The target is the YdaS antitoxin of the YdaST toxin-antitoxin system from Burkholderiaceae.

Target sequence: MDIWEIRLANMRLLAQKAGSGAALARKLEMAYPLLQNYIGKNPTKKLGDVPVHRAEDAFELPRGWMDRLHGTEEKAPAPDSSIWPFAVERRRFDALPPQEQERIGRFVKDTVETWEATQARDARKAG

Starting binder sequence: MSKEERERRLFYALGILVAAMAERNGIIPSASDYFSPDDSPEELVRRLKRMLRLLERNGFRLASQ

Folding the sequences together gives this model.
Amino acid sequence: MDIWEIRLANMRLLAQKAGSGAALARKLEMAYPLLQNYIGKNPTKKLGDVPVHRAEDAFELPRGWMDRLHGTEEKAPAPDSSIWPFAVERRRFDALPPQEQERIGRFVKDTVETWEATQARDARKAG
Amino acid sequence: MSKEERERRLFYALGILVAAMAERNGIIPSASDYFSPDDSPEELVRRLKRMLRLLERNGFRLASQ
Repeated sequence: MDIWEIRLANMRLLAQKAGSGAALARKLEMAYPLLQNYIGKNPTKKLGDVPVHRAEDAFELPRGWMDRLHGTEEKAPAPDSSIWPFAVERRRFDALPPQEQERIGRFVKDTVETWEATQARDARKAG
Repeated sequence: MSKEERERRLFYALGILVAAMAERNGIIPSASDYFSPDDSPEELVRRLKRMLRLLERNGFRLASQ
């Protein structure tokens, strides 16, 4: 997925969060027909830095947010981020090198897949 | 402690880790990507898989070792 596709998906997500494309245009202080050129049915313009940074500013998002793929559903109130069930401090986890984060993510994925395989086998035996 | 309760606690903790990884990298999950400690193991796993896919789509290499 290239940067232009990511930006398009994110701007459409912000339109959903604003309630409509028209509401997004008002929030961005942009003419609605101009916004439609970026995110309408048949986009004719790519989202460059100016509209992207304007969106990040209007939604109080960190710079670079529009260049990452995010969840596609409406944002609920954030969960309590103070919940940390591990003996190792959150700061020490956050300081891990990217390769170690990926290794942990692989472990999580493997754990889930193993559990699912066990569930599927048990369901067939019960059936 | 029951098998279901152990599984719930495990997947909730794993979810907190994956959510922290997303947050550290400026990725903001949607409400459906977060979990409650009261969710069933099946629901926690569904949300966990969504979070992992979100990370992979953002370039994390989570394929087999």

Every structure and outcome below is a computational prediction, and no affinity has been measured.

## Variant 1

A31H/L54S leaves computed binding about level with the starting design, which remains the incumbent. In the binder's central loop, A31 rests against target A76, whereas histidine only grazes A76 and R12. In helix 2, serine gives up the contact of L54 with target H70. The pose shifts without a clear penalty, suggesting that these original contacts are dispensable.

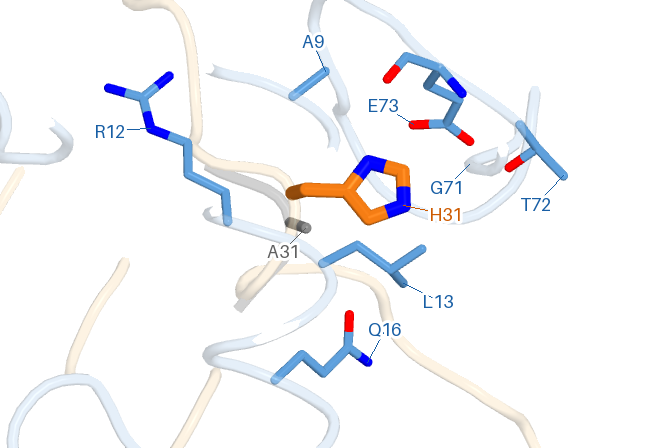
A31H near target R12, G71 and E73, with the old binder overlaid on the new pose, the old side chain gray, the new one orange and target residues blue. Throughout, dashed lines are the polar contacts of just the one model drawn; the description keeps to bonds found in a majority of the models.

## Variant 2

With A13G/L52K, computed binding falls sharply, and no reliable pose emerges. In the incumbent, A13 of helix 1 lies against target F86, and L52 of helix 2 against target V108 and K109. Glycine may weaken the helix, while lysine would bring a positive charge beside a nonpolar side chain and another lysine. Either could account for the drop.

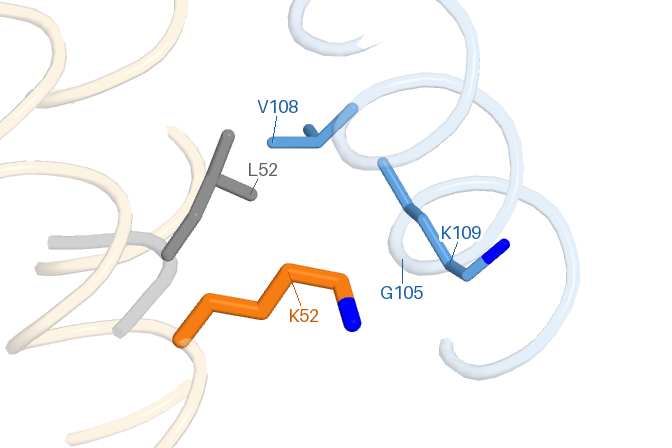
L52K beside target G105, V108 and K109.

## Variant 3

A20I/G26F also sends computed binding far down, leaving the placement of the binder uncertain. Binder A20, in helix 1, fits against target W84, R90 and F93, where branched isoleucine may be too bulky. Loop residue G26 only skims target W65 and H70, but phenylalanine there could restrict the turn out of the helix. The effects cannot be separated.

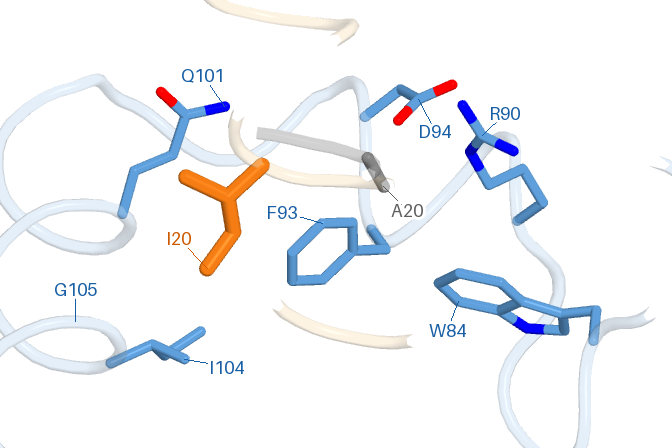
A20I among target W84, R90 and F93, with the variant overlaid on the earlier pose.

## Variant 4

V45Y/F60M raises computed binding and becomes the incumbent. In helix 2, tyrosine keeps the valine's contacts with target W115 and E116, extends to V112 and hydrogen-bonds to E116. Its ring and hydroxyl appear suited to this mixed nonpolar and acidic surface. In the binder's tail, methionine settles against target E102, which F60 hardly reaches.

The pose also shifts. Binder Y12 gains a hydrogen bond to the backbone of target I83, and binder P29 meets target L14 and L61, while binder P41 and E42 leave target W115. The gain cannot be assigned to either substitution alone.

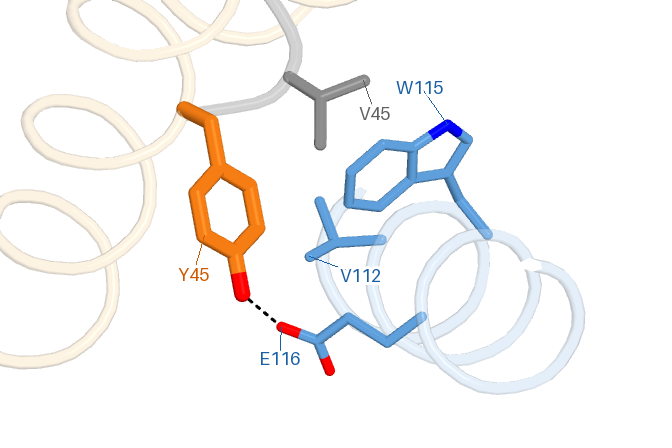
V45Y beside target V112, W115 and E116.

## Variant 5

Computed binding goes down with P29K/K49Y. The binder's loop proline nestles against target L14, F59, L61 and W65, but lysine finds no stable partner. In helix 2, tyrosine forfeits the salt bridge between K49 and target E116. Both losses plausibly contribute, as may the disappearance of hydrogen bonds from binder Y12 and Y34 to the target backbone.

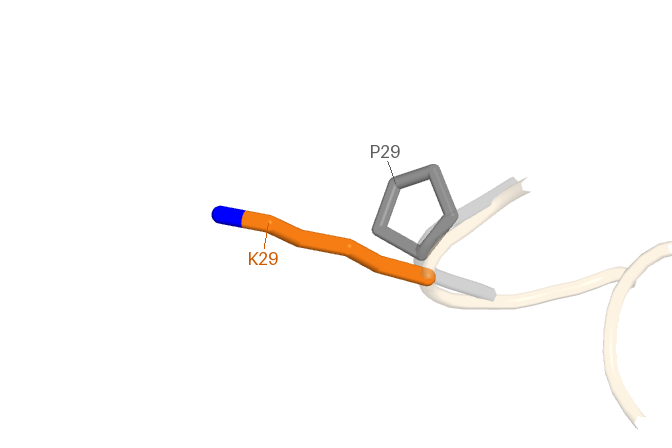
P29K, with the old binder overlaid on the new pose and no target residue near enough to draw.

## Variant 6

P29K/Y45F likewise lowers computed binding. Binder K29 again makes no lasting contact. F45 still covers target V112, W115 and E116, but lacks the hydroxyl that bonds to E116. The pose moves, separating binder E7 from target W115. Because P29K is shared with the previous variant, it is a reasonable suspect, and the value of the hydroxyl remains unresolved.

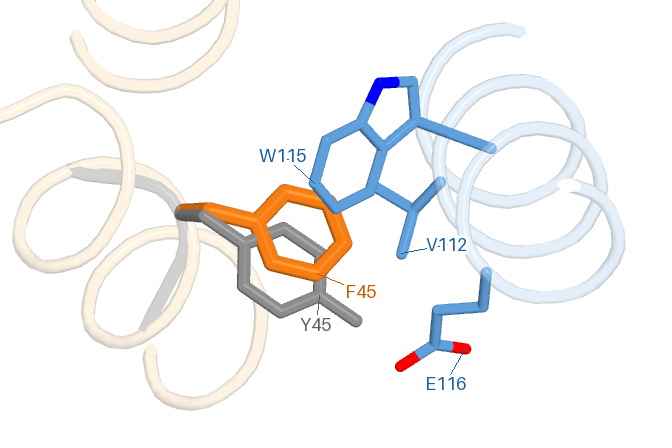
Y45F beside target V112, W115 and E116, with the old binder overlaid on the new pose.

## Variant 7

N25R/P29A/S32A/Y45V produces little change in computed binding, so the incumbent stays. Binder A29 only brushes the proline's former patch, and V45 retains target W115 but loses V112 and E116. Meanwhile, R25 at the end of helix 1 hydrogen-bonds to target Q101, which asparagine scarcely reaches, and the previously unengaged loop position 32 meets target I83. Gains may offset losses here, and neither P29 nor Y45 appears indispensable.

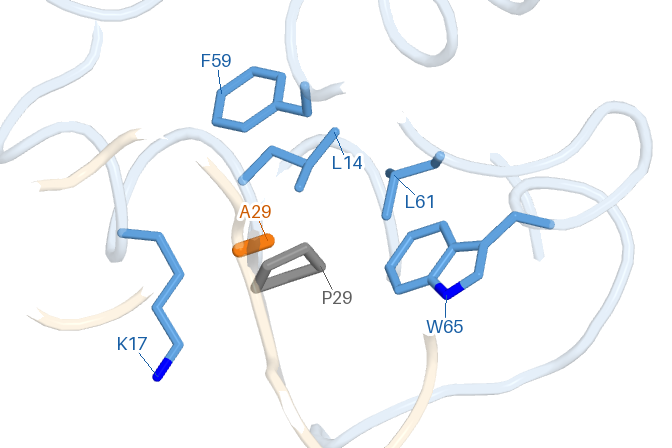
P29A near target L14, K17, F59, L61 and W65.

## Variant 8

A large fall in computed binding follows L17Q/K49Q, and the complex cannot be modelled with confidence. Binder L17, midway along helix 1, contacts target F86 and F93. Glutamine would place a polar amide against these rings, probably with its hydrogen-bonding needs unmet. K49Q also removes the charge that pairs with target E116, so the cost may be shared.

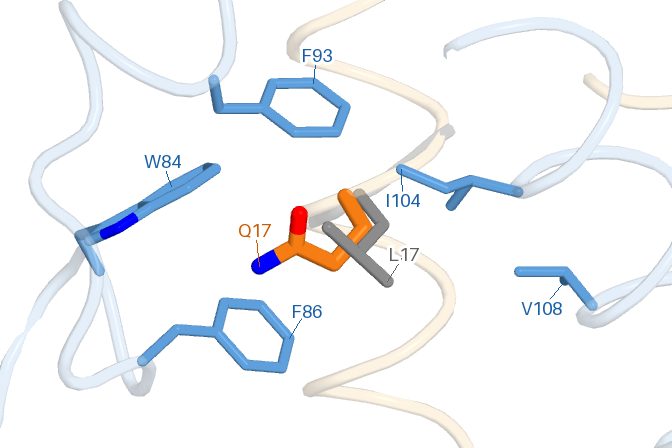
L17Q near target W84, F86 and F93, with the variant overlaid on the earlier pose.

## Variant 9

F11Q/P29L drives computed binding steeply down and yields no dependable pose. Binder F11, in helix 1, lies against target W115, an aromatic pairing that glutamine cannot reproduce. Leucine keeps position 29 nonpolar but changes its shape and frees the loop backbone. Since variant 7 tolerates losing the proline, F11Q is a plausible cause, although a poor fit of leucine is also possible.

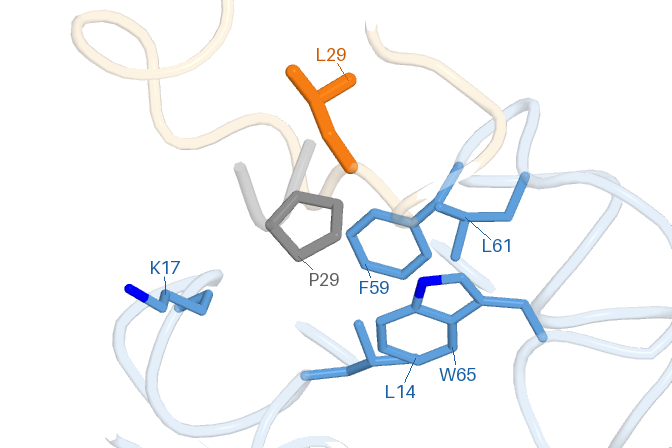
P29L near target L14, F59, L61 and W65, with the variant overlaid on the earlier pose.

## Variant 10

Under L17V/I27T/D33E/E56D, computed binding declines. Binder V17 still reaches target F86 and F93, and loop position 27 remains marginal. The longer E33 rests on target L61 and W65 and forms a salt bridge with R68, improving on the aspartate's glancing contacts. In helix 2, however, the shorter D56 loses the salt bridge to target K109, and binder L52 also loses K109. Weakening of this region may outweigh the loop's gain.

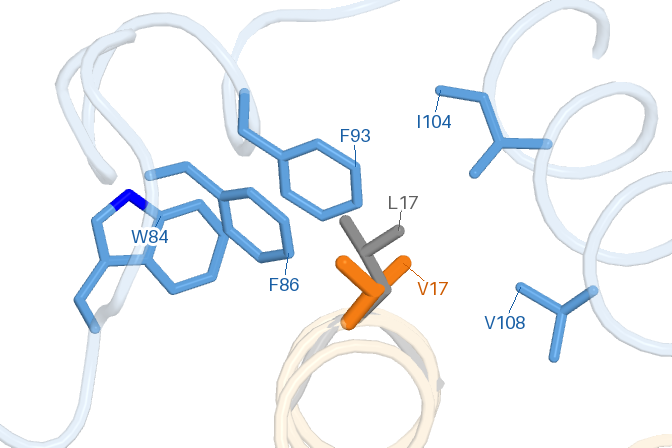
L17V near target W84, F86 and F93.

## Variant 11

Y12T/L14Q/I16A/E23K reduces computed binding greatly. All of these substitutions lie in helix 1. T12 loses the tyrosine's hold on target P85 and the I83 backbone. Q14 keeps target V108 but loses T111, and A16 keeps target W84 but loses P85. K23 reverses the charge facing target R90, ending that salt bridge. The pose shifts, and the drop probably reflects accumulated losses along the helix.

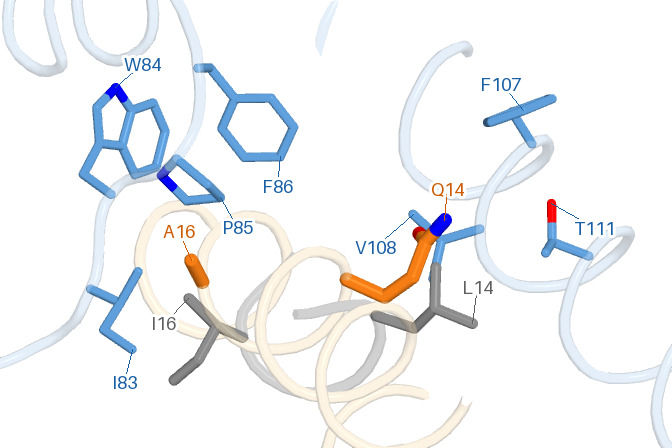
I16A and L14Q near target W84, P85, V108 and T111.

## Variant 12

Computed binding holds roughly steady with I16M/L17A, which is not carried forward. Binder M16 preserves the contacts with target W84 and P85, and even the small A17 still meets F86 and F93. Elsewhere, binder N25 bonds to target Q101 and binder R50 pairs with target E60. Position 17 thus appears to tolerate a smaller nonpolar residue, at least alongside M16, so size alone is unlikely to explain variant 10.

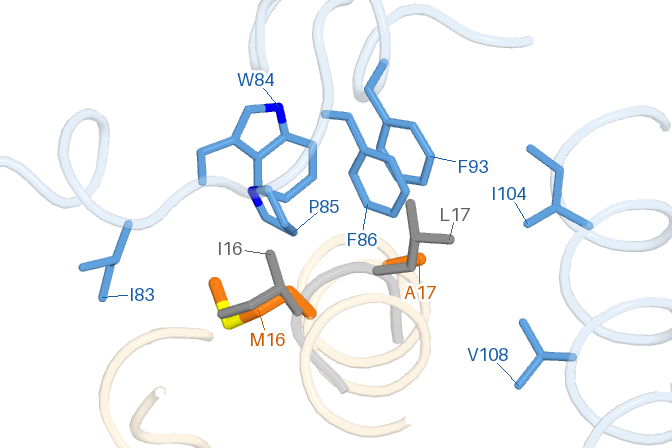
L17A and I16M near target W84, P85, F86 and F93.

## Variant 13

Y12E/A20S brings computed binding down. Binder E12 only grazes target I83, losing the tyrosine's backbone hydrogen bond and its contact with P85. S20 gains a hydrogen bond to target R90 but gives up the alanine's packing against W84, R90 and F93. The new polar interaction seems insufficient to repay the losses at these positions.

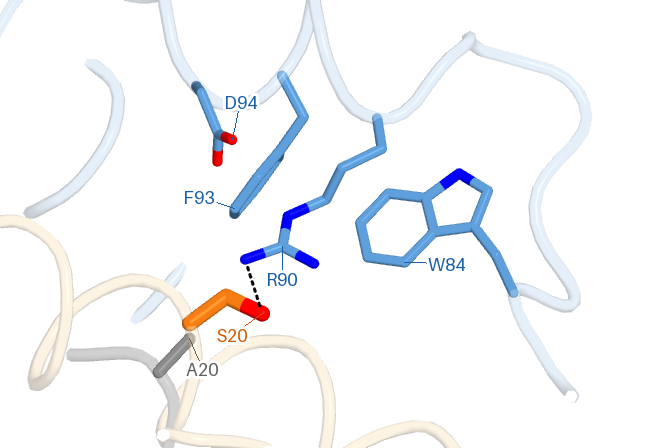
A20S beside target W84, R90 and F93.

## Variant 14

Computed binding goes up with I16M/N25R/P29D/R50F, and this variant replaces the incumbent. Binder M16 maintains contact with target W84 and P85, while R25 again hydrogen-bonds to target Q101. In helix 2, F50 lies against target E60, which the arginine only skims. Binder M21 also gains target I104.

D29 abandons most of the proline's contacts and sits loosely near target W65 and H70, so filling that patch appears unnecessary. I16M and N25R have each appeared in a neutral variant, and the contacts do not establish which substitution drives the improvement.

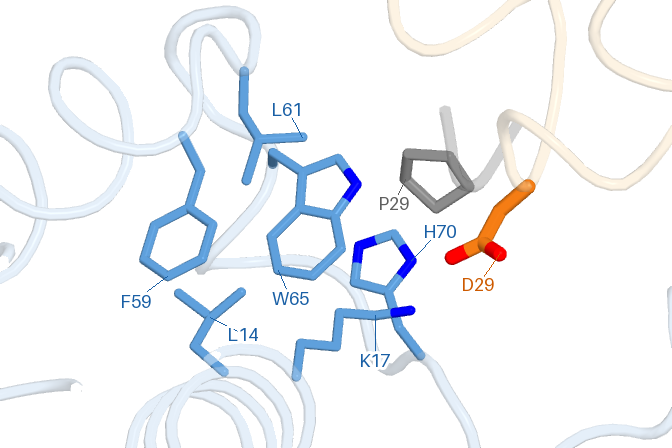
P29D near target L14, F59, L61, W65 and H70.

## Variant 15

S32Y/R47F takes computed binding down from the new incumbent. In the binder's loop, tyrosine reaches target S82, where serine has no regular partner. In helix 2, phenylalanine loses the faint contact of R47 with target P62. The pose shifts and binder F50 leaves target E60, suggesting that the added rings disturb the fit more than they extend it.

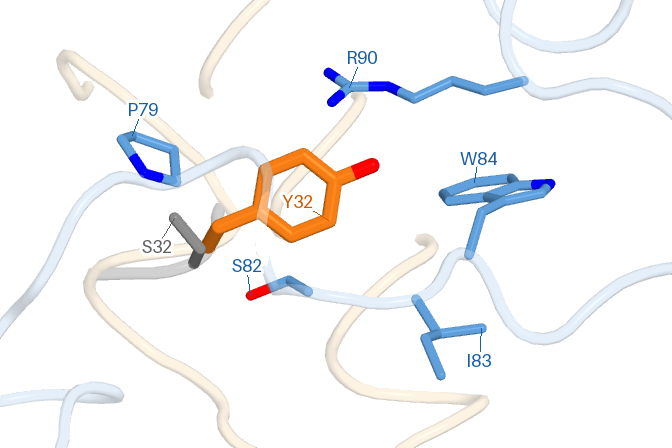
S32Y near target P79, S82 and I83, with the old binder overlaid on the new pose.

## Variant 16

E7Y/Y34A lowers computed binding. Early in helix 1, Y7 still lies against target W115 but lacks the glutamate's hydrogen bond to it. Loop residue A34 loses the tyrosine's light contacts with target E60 and L61. As the pose moves, binder M21 leaves target I104 and binder F50 leaves E60. A new salt bridge between binder K3 and target D122 apparently fails to compensate.

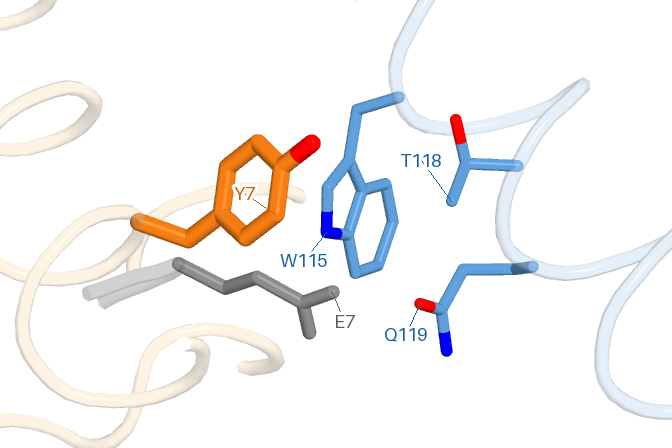
E7Y beside target W115, T118 and Q119.

## Variant 17

For K3R/M16L/R47V/L52A, computed binding drops markedly. Binder R3 forms a salt bridge with target D122, L16 keeps target W84 and P85, and position 47 remains peripheral. A52, however, reaches neither target V108 nor K109, and binder Y12 loses target I83 and P85. Together with variant 2, this points to L52 as an important nonpolar contact, although neither variant changes it alone.

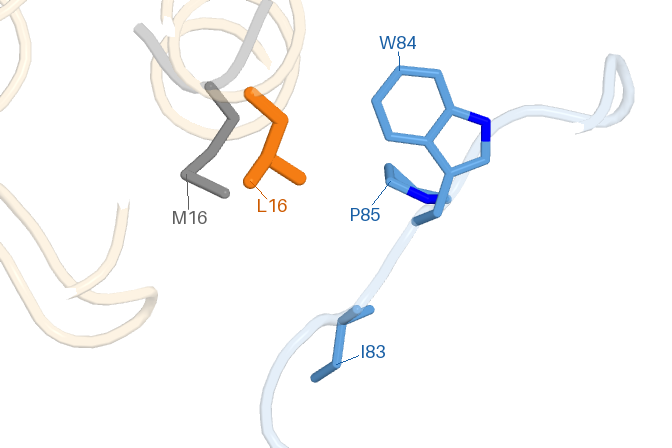
M16L beside target I83, W84 and P85.

## Variant 18

M60G/R61I moves computed binding down, and the incumbent stands. In the binder's tail, glycine loses most of the methionine's contact with target E102. I61 rests against E102, but the backbone hydrogen bond made by R61 disappears. Removing a positive charge near this glutamate and loosening the tail with glycine may both contribute.

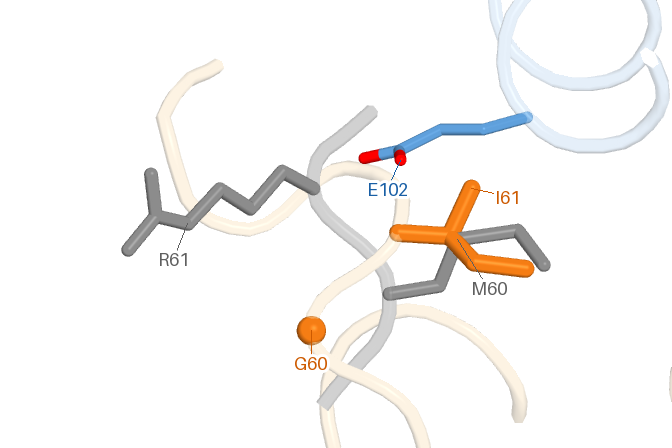
R61I and M60G beside target E102, with the old binder overlaid on the new pose.

## Final design and target preferences

The best design is variant 14, which carries I16M/N25R/P29D/V45Y/R50F/F60M relative to the start. Its computed binding is far higher than that of the starting binder, and its interface is predicted with confidence.

Final binder sequence: MSKEERERRLFYALGMLVAAMAERRGIIDSASDYFSPDDSPEELYRRLKFMLRLLERNGMRLASQ

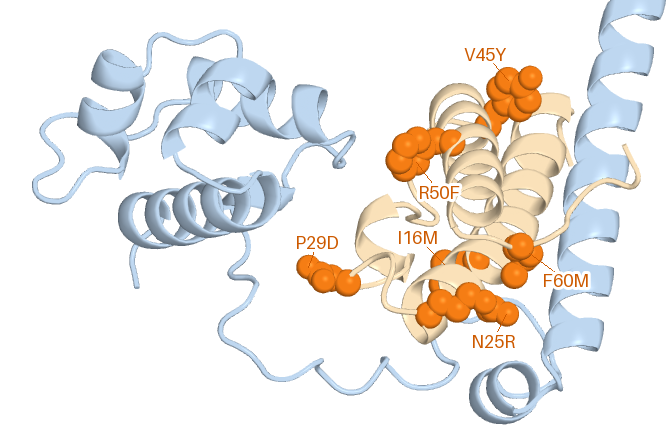
The final complex, with the target pale blue, the binder pale orange and the side chains that differ from the start as orange spheres.

The predictions favor a largely nonpolar face on helix 1, set against the target's W84–F86 loop, F93 and the helix bearing V108 and W115. On the binder, this means an aromatic residue at 11, tyrosine at 12, leucine at 14, methionine or isoleucine at 16, a nonpolar residue at 17 and alanine at 13 and 20. Helix 2 continues the surface with L48 on target V112 and L52 on target V108 and K109. Tyrosine at 45 suits target W115 and E116, though valine is tolerated in one combination.

Around this core, the models favor complementary polar groups. Binder E23, K49 and E56 pair with target R90, E116 and K109, respectively, and binder E7 and R25 hydrogen-bond to target W115 and Q101. In the tail, M60 and the R61 backbone engage target E102. The central loop appears more permissive, with proline, alanine and aspartate at 29 all occurring in variants that maintain or raise computed binding.

The predictions argue against polar residues at binder positions 11, 14, 17 and 20, extra bulk at 20, a small or charged residue at 52, lysine at 29, and the loss of Y12 or the flanking salt bridges. Because every variant combines substitutions, these position-specific preferences remain inferences.